# Side-chain replacements in a minibinder for a molybdopterin synthase subunit

The starting design is a 72-residue helical minibinder that lays its first and third helices against the molybdopterin synthase sulfur carrier subunit from Pyrobaculum.

Target sequence: MRVLVKIFGPKYFGLDTYDVITLVLDLKEGATVGDVMEELEKRYPGLRQKLLRGEEIIPMHDIWVNGRSIYFLQGLKTALAEGDVVQIIPPFGG

Starting design: MTPEEKFELFEEFDREHSAVIRKIDKEGKSDELIEEVIEILDKYKRRFEEEGDEEIAAFFKVNGEYWAKLLQ

Modelled complex:
Amino acid sequence: MRVLVKIFGPKYFGLDTYDVITLVLDLKEGATVGDVMEELEKRYPGLRQKLLRGEEIIPMHDIWVNGRSIYFLQGLKTALAEGDVVQIIPPFGG
Amino acid sequence: MTPEEKFELFEEFDREHSAVIRKIDKEGKSDELIEEVIEILDKYKRRFEEEGDEEIAAFFKVNGEYWAKLLQ
Repeated sequence: MRVLVKIFGPKYFGLDTYDVITLVLDLKEGATVGDVMEELEKRYPGLRQKLLRGEEIIPMHDIWVNGRSIYFLQGLKTALAEGDVVQIIPPFGG
Repeated sequence: MTPEEKFELFEEFDREHSAVIRKIDKEGKSDELIEEVIEILDKYKRRFEEEGDEEIAAFFKVNGEYWAKLLQ
């Protein structure tokens, strides 16, 4: 199944662009947000530690699935479906 | 608001915000540039409120408050 991943504020995550990064990931059926994070870490080493502490999102950061924070879903265990949009949200507060 | 409309609106915000962040990275944080960021955050807070998305509106509110502390 394919999901769209959008990384906002790439400069904050140590990536050399101001523009949102858009990726299409080809994942196994039943893949989770955690699987997305594993794939992003392979492409951008060090990204996980800028967004997560253990299995928890660092305060002022977030991950949204179709415009909704995974805090209100099942966290990293949130299951994804074909065509889902996963947004990686940096601190916009300073 | 549809998911597509939410994505487009958030990317519009991101383009405006990123433009000011680029200036800040080049010039440093001035009160003028801090106020520009606050105005952008407040603008998109209101736009998401008008569309009924209180979760995303609250996200903009909190981030605006953190920038406002730099002026005080």

Binder Phe10 and Phe59 meet target strand residues Trp64 and Ile89, and both helices contact Phe92 in the target's C-terminal tail. All structures here are computer models, and the effects on binding are predicted from them, not measured. Each variant is made from and compared with the best design so far, and only improvements are carried forward.

## Helix 1 along the target's strands and loop

Asp14→Ile replaces a helix 1 carboxylate that rests against target Phe8. For this replacement, predicted binding to the target is much lower. The variant cannot be placed reliably on the target, so no contacts are available to explain the loss.

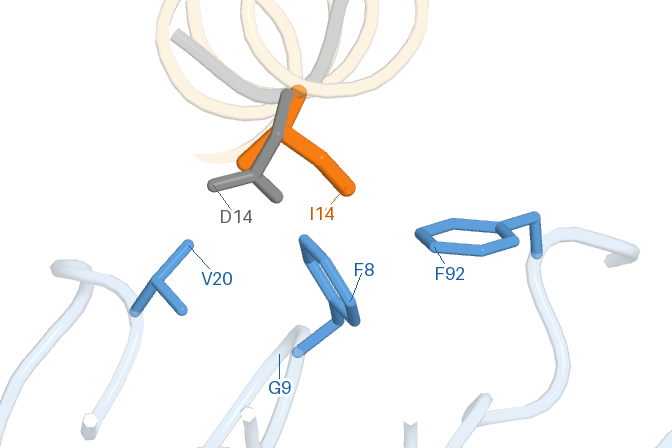
Asp14→Ile near target Phe8, Gly9, Val20 and Phe92, with the old side chain in gray, the new one in orange and target residues in blue. In every panel, a dashed line is a polar contact in that particular model; the text goes by what most predictions agree on, which may be fewer bonds.

Arg22→Phe alters a helix 1 residue lying against target loop residue Tyr18. The prediction is a worse binder. Phenylalanine still touches Tyr18, which suggests that a ring is a poor substitute for a flexible, charged side chain beside this loop, where the target also carries Asp19.

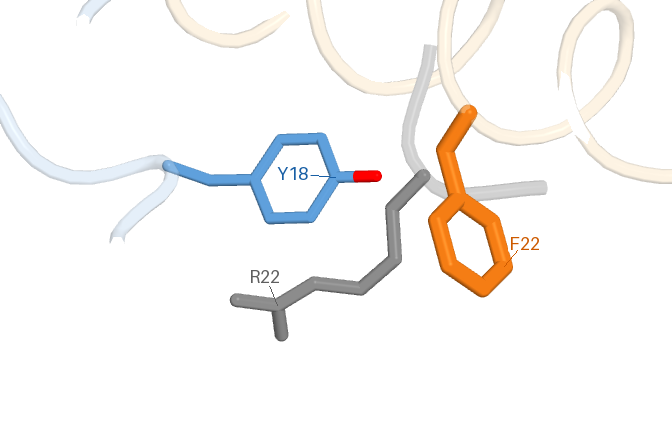
Arg22→Phe beside target Tyr18.

Phe7→Tyr adds a hydroxyl to a helix 1 ring that contacts target Asn66, Val85 and Gln87. This variant is expected to bind less tightly than the best design so far. Tyrosine keeps those neighbors and hydrogen bonds to Asn66, while binder Glu11 loses its packing against target Lys6. The new bond may not repay the cost of accommodating a longer, more polar side chain.

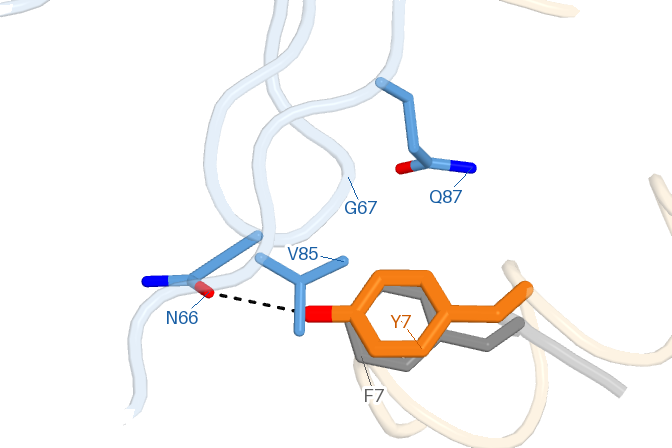
Phe7→Tyr among target Asn66, Gly67, Val85 and Gln87.

## The target's tail and the Val85 patch

Trp67→His shrinks a helix 3 ring that hydrogen bonds to the backbone of target Phe92 and covers Gly93 and Gly94. Computed binding to the target is lower. Histidine retains the bond and the Gly93 contact but misses Gly94. Among other shifts, binder Asn63 loses its hold on Gly93 as binder His17 and Ile21 reach it. The broad indole probably covers the exposed glycine backbone better.

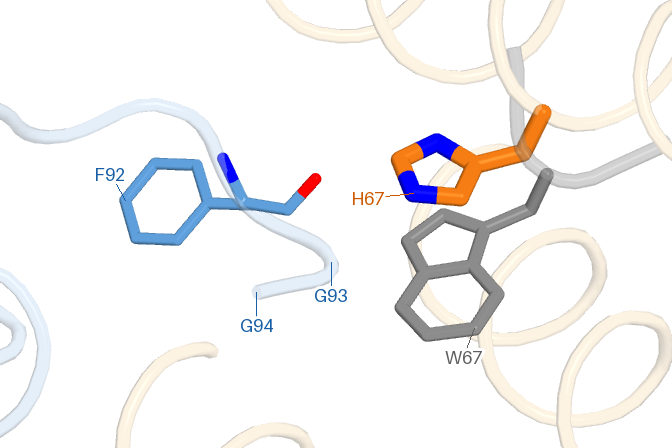
Trp67→His alongside target Phe92, Gly93 and Gly94.

Phe7→Ile puts a branched aliphatic group in place of the ring touching target Asn66, Val85 and Gln87. The result is a much better predicted binder, and Ile7 is carried forward. Isoleucine sits against target Lys6 and Val85, while binder Pro3 now reaches target Asn66 and binder Lys6 reaches target Gly67. A smaller hydrophobic side chain seems to let the start of helix 1 settle closer.

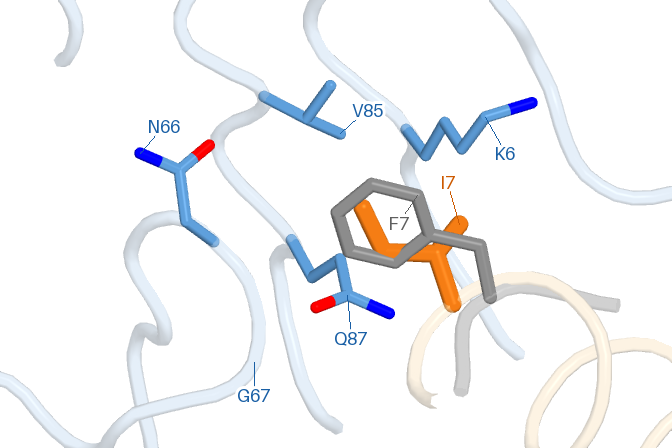
Phe7→Ile with target Lys6, Asn66, Gly67, Val85 and Gln87.

## Around target Phe92

His17→Phe exchanges a polar helix 1 ring touching target Phe92 for a nonpolar one. The variant is predicted to bind about as tightly as the best design so far, and His17 stays. Phenylalanine makes the same contact, so either ring apparently serves here.

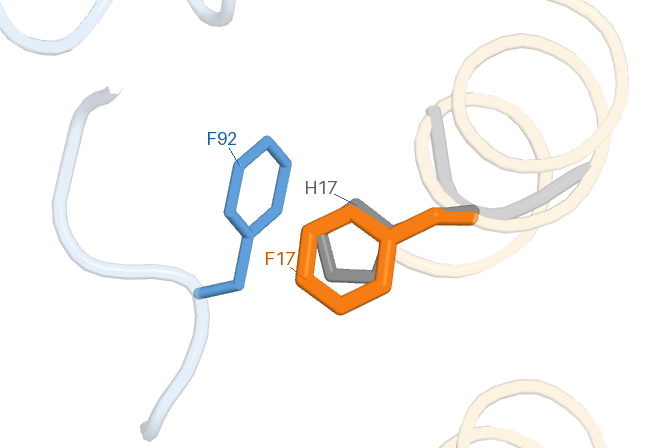
His17→Phe next to target Phe92.

Phe13→Ile removes another helix 1 ring that leans on target Phe92. For this replacement, modelled binding is much lower. Isoleucine still meets Phe92, and binder Asp14 and His17 gain hydrogen bonds to the target backbone, but packing is lost at target Gly67, Tyr18 and Met60. The short, branched side chain may support Phe92 poorly and alter how the binder sits.

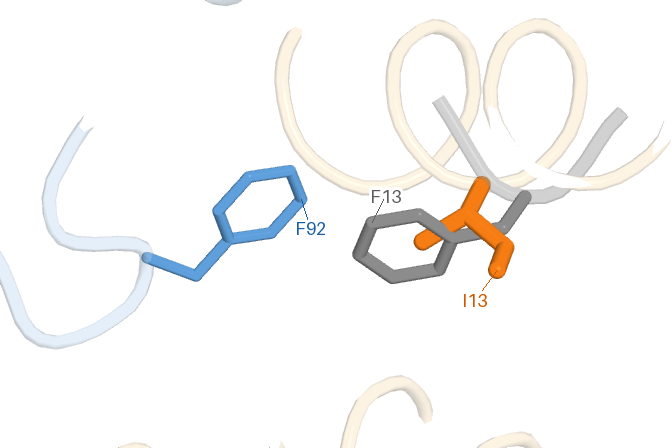
Phe13→Ile next to target Phe92.

Phe13→Met offers target Phe92 a flexible, unbranched chain in place of the same ring. The computed outcome is a worse binder. Methionine keeps the contact and binder Asp14 and His17 again gain hydrogen bonds, but binder Lys6 leaves target Gly67. The loss is smaller than with isoleucine, perhaps because methionine reproduces the ring's reach, though not its flat face.

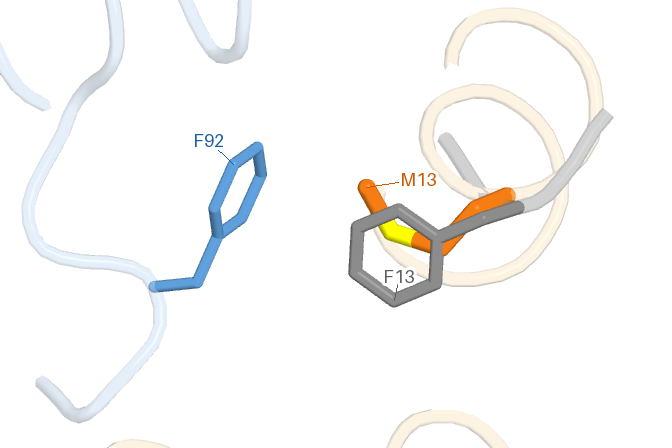
Phe13→Met next to target Phe92.

Phe10→Tyr adds a hydroxyl to the helix 1 ring set among target Phe8, Trp64, Ile89 and Phe92. This variant is expected to bind less tightly than the best design so far. Tyrosine keeps the strand contacts but loses Phe92, and binder Asn63 parts from target Gly93. A hydroxyl is probably hard to accommodate in such nonpolar surroundings.

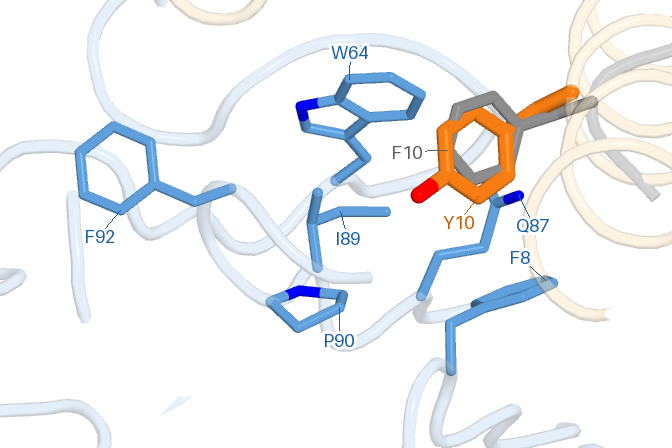
Phe10→Tyr amid target residues including Phe8, Trp64, Ile89 and Phe92.

## The strand face from Val85 to Phe8

Ile7→Lys introduces a positive charge where isoleucine touches target Lys6 and Val85. Predicted binding to the target is much lower. No dependable bound arrangement emerges, so contacts offer no explanation, although repulsion from target Lys6 and poorer packing on Val85 are plausible.

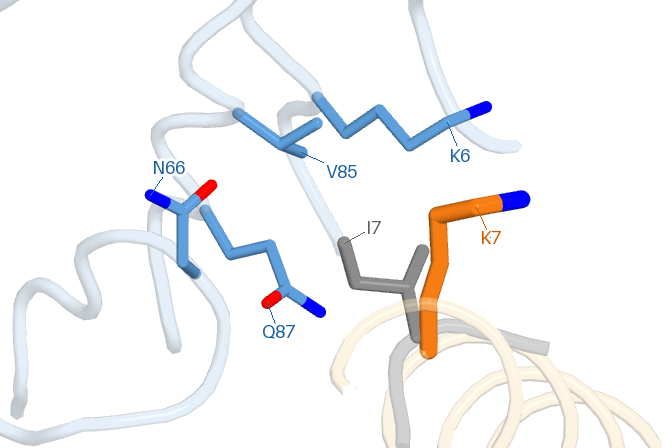
Ile7→Lys near target Lys6, Asn66, Val85 and Gln87.

Asp14→Tyr/Asn63→Ile changes both contacting helices. The aspartate touches target Phe8, and the asparagine lies against target Phe92 and Gly93, hydrogen bonding to their backbone. The prediction is a better binder, and both replacements are carried forward. Tyr14 spans target Phe8, Gly9, Tyr18, Val20 and Phe92 and hydrogen bonds to the backbone of Gly9 and Tyr18, while Ile63 keeps only the packing on Phe92. Tyrosine offers reach and a hydroxyl that isoleucine lacks at position 14. That may account for the gain, but neither replacement is tested alone.

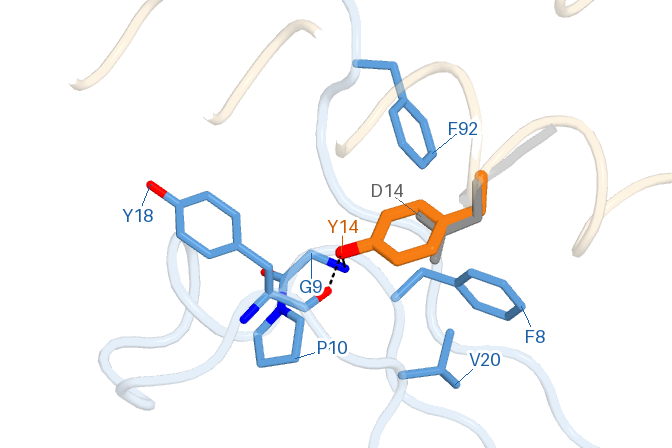
Asp14→Tyr with target Phe8, Gly9, Pro10, Tyr18, Val20 and Phe92.

Ile7→Leu/Lys29→Arg alters the isoleucine against target Lys6 and Val85 and a binder loop lysine that hydrogen bonds to the backbone of target Gly94. The variant is computed to bind about as tightly as the best design so far. Leu7 adds target Gln87, Arg29 only grazes Gly94, and binder Lys6 and Glu11 lose some packing. Small gains and losses may cancel.

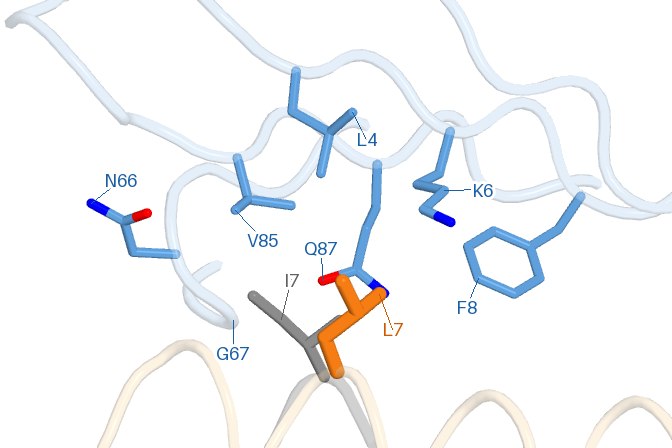
Ile7→Leu among target residues including Lys6, Val85 and Gln87.

Lys6→Leu/Ile7→Leu pairs the same change beside target Val85 with replacement of the binder lysine touching target Gly67. For this pair, predicted binding is steady. Leu6 keeps the Gly67 contact and Leu7 extends to target Phe8 and Gln87, while binder Glu11 no longer packs against target Lys6. Both paired variants suggest that position 7 tolerates leucine, though Ile7 stays.

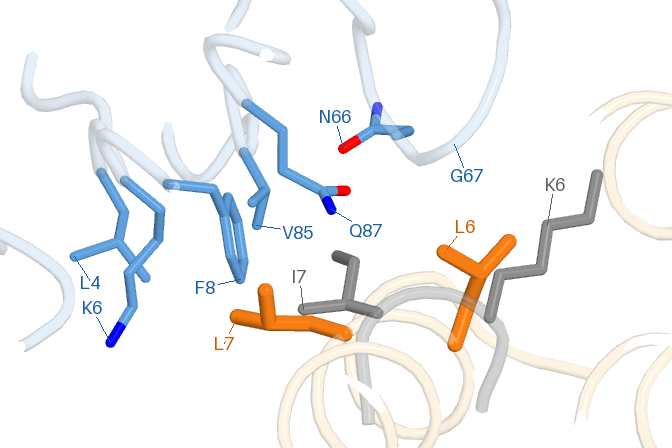
Binder Lys6→Leu/Ile7→Leu near target residues including Lys6, Phe8, Gly67, Val85 and Gln87.

## Target Trp64, Phe92 and the neighboring rim

Phe10→Val/Phe59→Asp removes rings from helices 1 and 3 that both touch target Trp64, Ile89 and Phe92, with Phe10 also meeting target Phe8. The modelled result is a much worse binder. Val10 loses Ile89, Asp59 touches only target Met60, and the binder shifts, drawing its Ile7 off target Lys6 and Val85. Lost hydrophobic bulk and a charge facing nonpolar surface are both likely causes, and their effects cannot be separated.

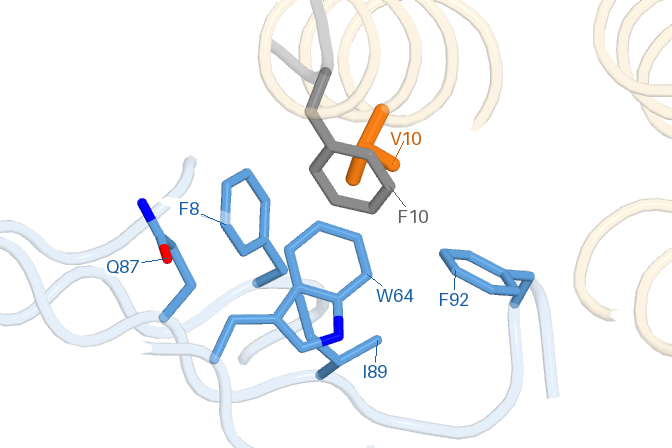
Phe10→Val with target Phe8, Trp64, Gln87, Ile89 and Phe92.

Phe13→Met again replaces the ring against target Phe92, now in a binder carrying Tyr14 and Ile63. This variant is predicted to bind less tightly than the best design so far. Methionine still touches Phe92 and binder Trp67 gains packing there, so the contacts do not explain the loss. Its recurrence suggests a preference for an aromatic face at position 13.

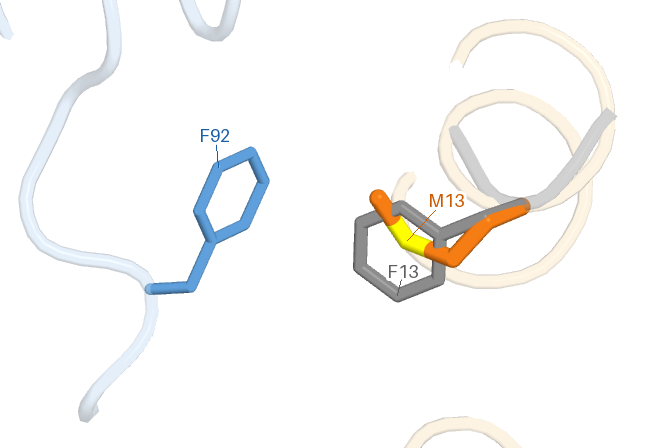
Phe13→Met beside target Phe92.

Pro3→Asn/Glu55→Leu changes a helix 1 proline touching target Asn66 and a helix 3 glutamate that forms a salt bridge with target Arg68 and rests on Phe72. Computed binding to the target is steady, and neither replacement is kept. Asn3 retains Asn66, and Leu55 retains Phe72 without the salt bridge. That bridge may contribute little, or the new side chains may compensate for it.

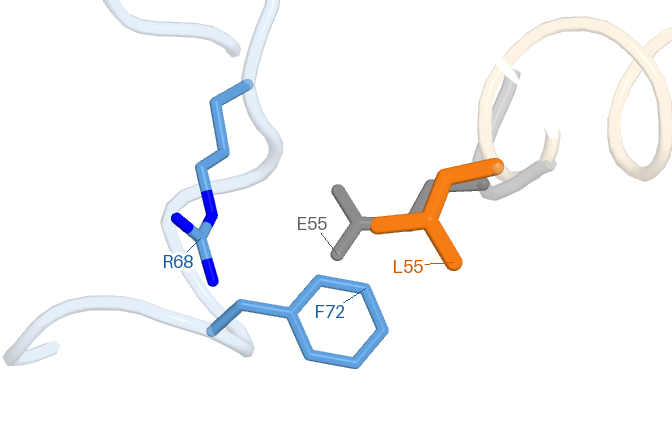
Glu55→Leu near target Arg68 and Phe72.

## The interface as a whole

The best design overall carries Phe7→Ile/Asp14→Tyr/Asn63→Ile. Its interface is modelled with confidence, and its predicted binding is much stronger than that of the starting design.

Final design: MTPEEKIELFEEFYREHSAVIRKIDKEGKSDELIEEVIEILDKYKRRFEEEGDEEIAAFFKVIGEYWAKLLQ

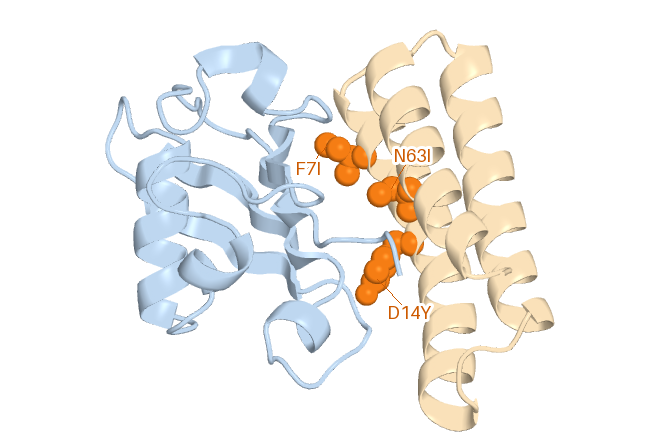
The whole final complex, with the target in pale blue, the binder in pale orange and side chains that differ from the start as orange spheres.

The predictions favor an aromatic center on the binder: phenylalanines at 10 and 59 over target Trp64, Ile89 and Phe92, another at 13 against Phe92, and tryptophan at 67 along the terminal glycines. Binder position 7 does best with a medium-sized aliphatic side chain beside target Val85. Tyrosine at 14, which joins packing with backbone hydrogen bonds, is favored in combination with isoleucine at 63. Binder positions 3, 6, 17, 29 and 55 appear more permissive, although most are tested only in pairs.

The same predictions argue against tyrosine or lysine at binder position 7, a hydroxyl at 10, isoleucine at 14 and phenylalanine in place of Arg22. They also discourage shrinking Trp67, giving up the ring at 13, or replacing Phe10 and Phe59 together with small or charged side chains.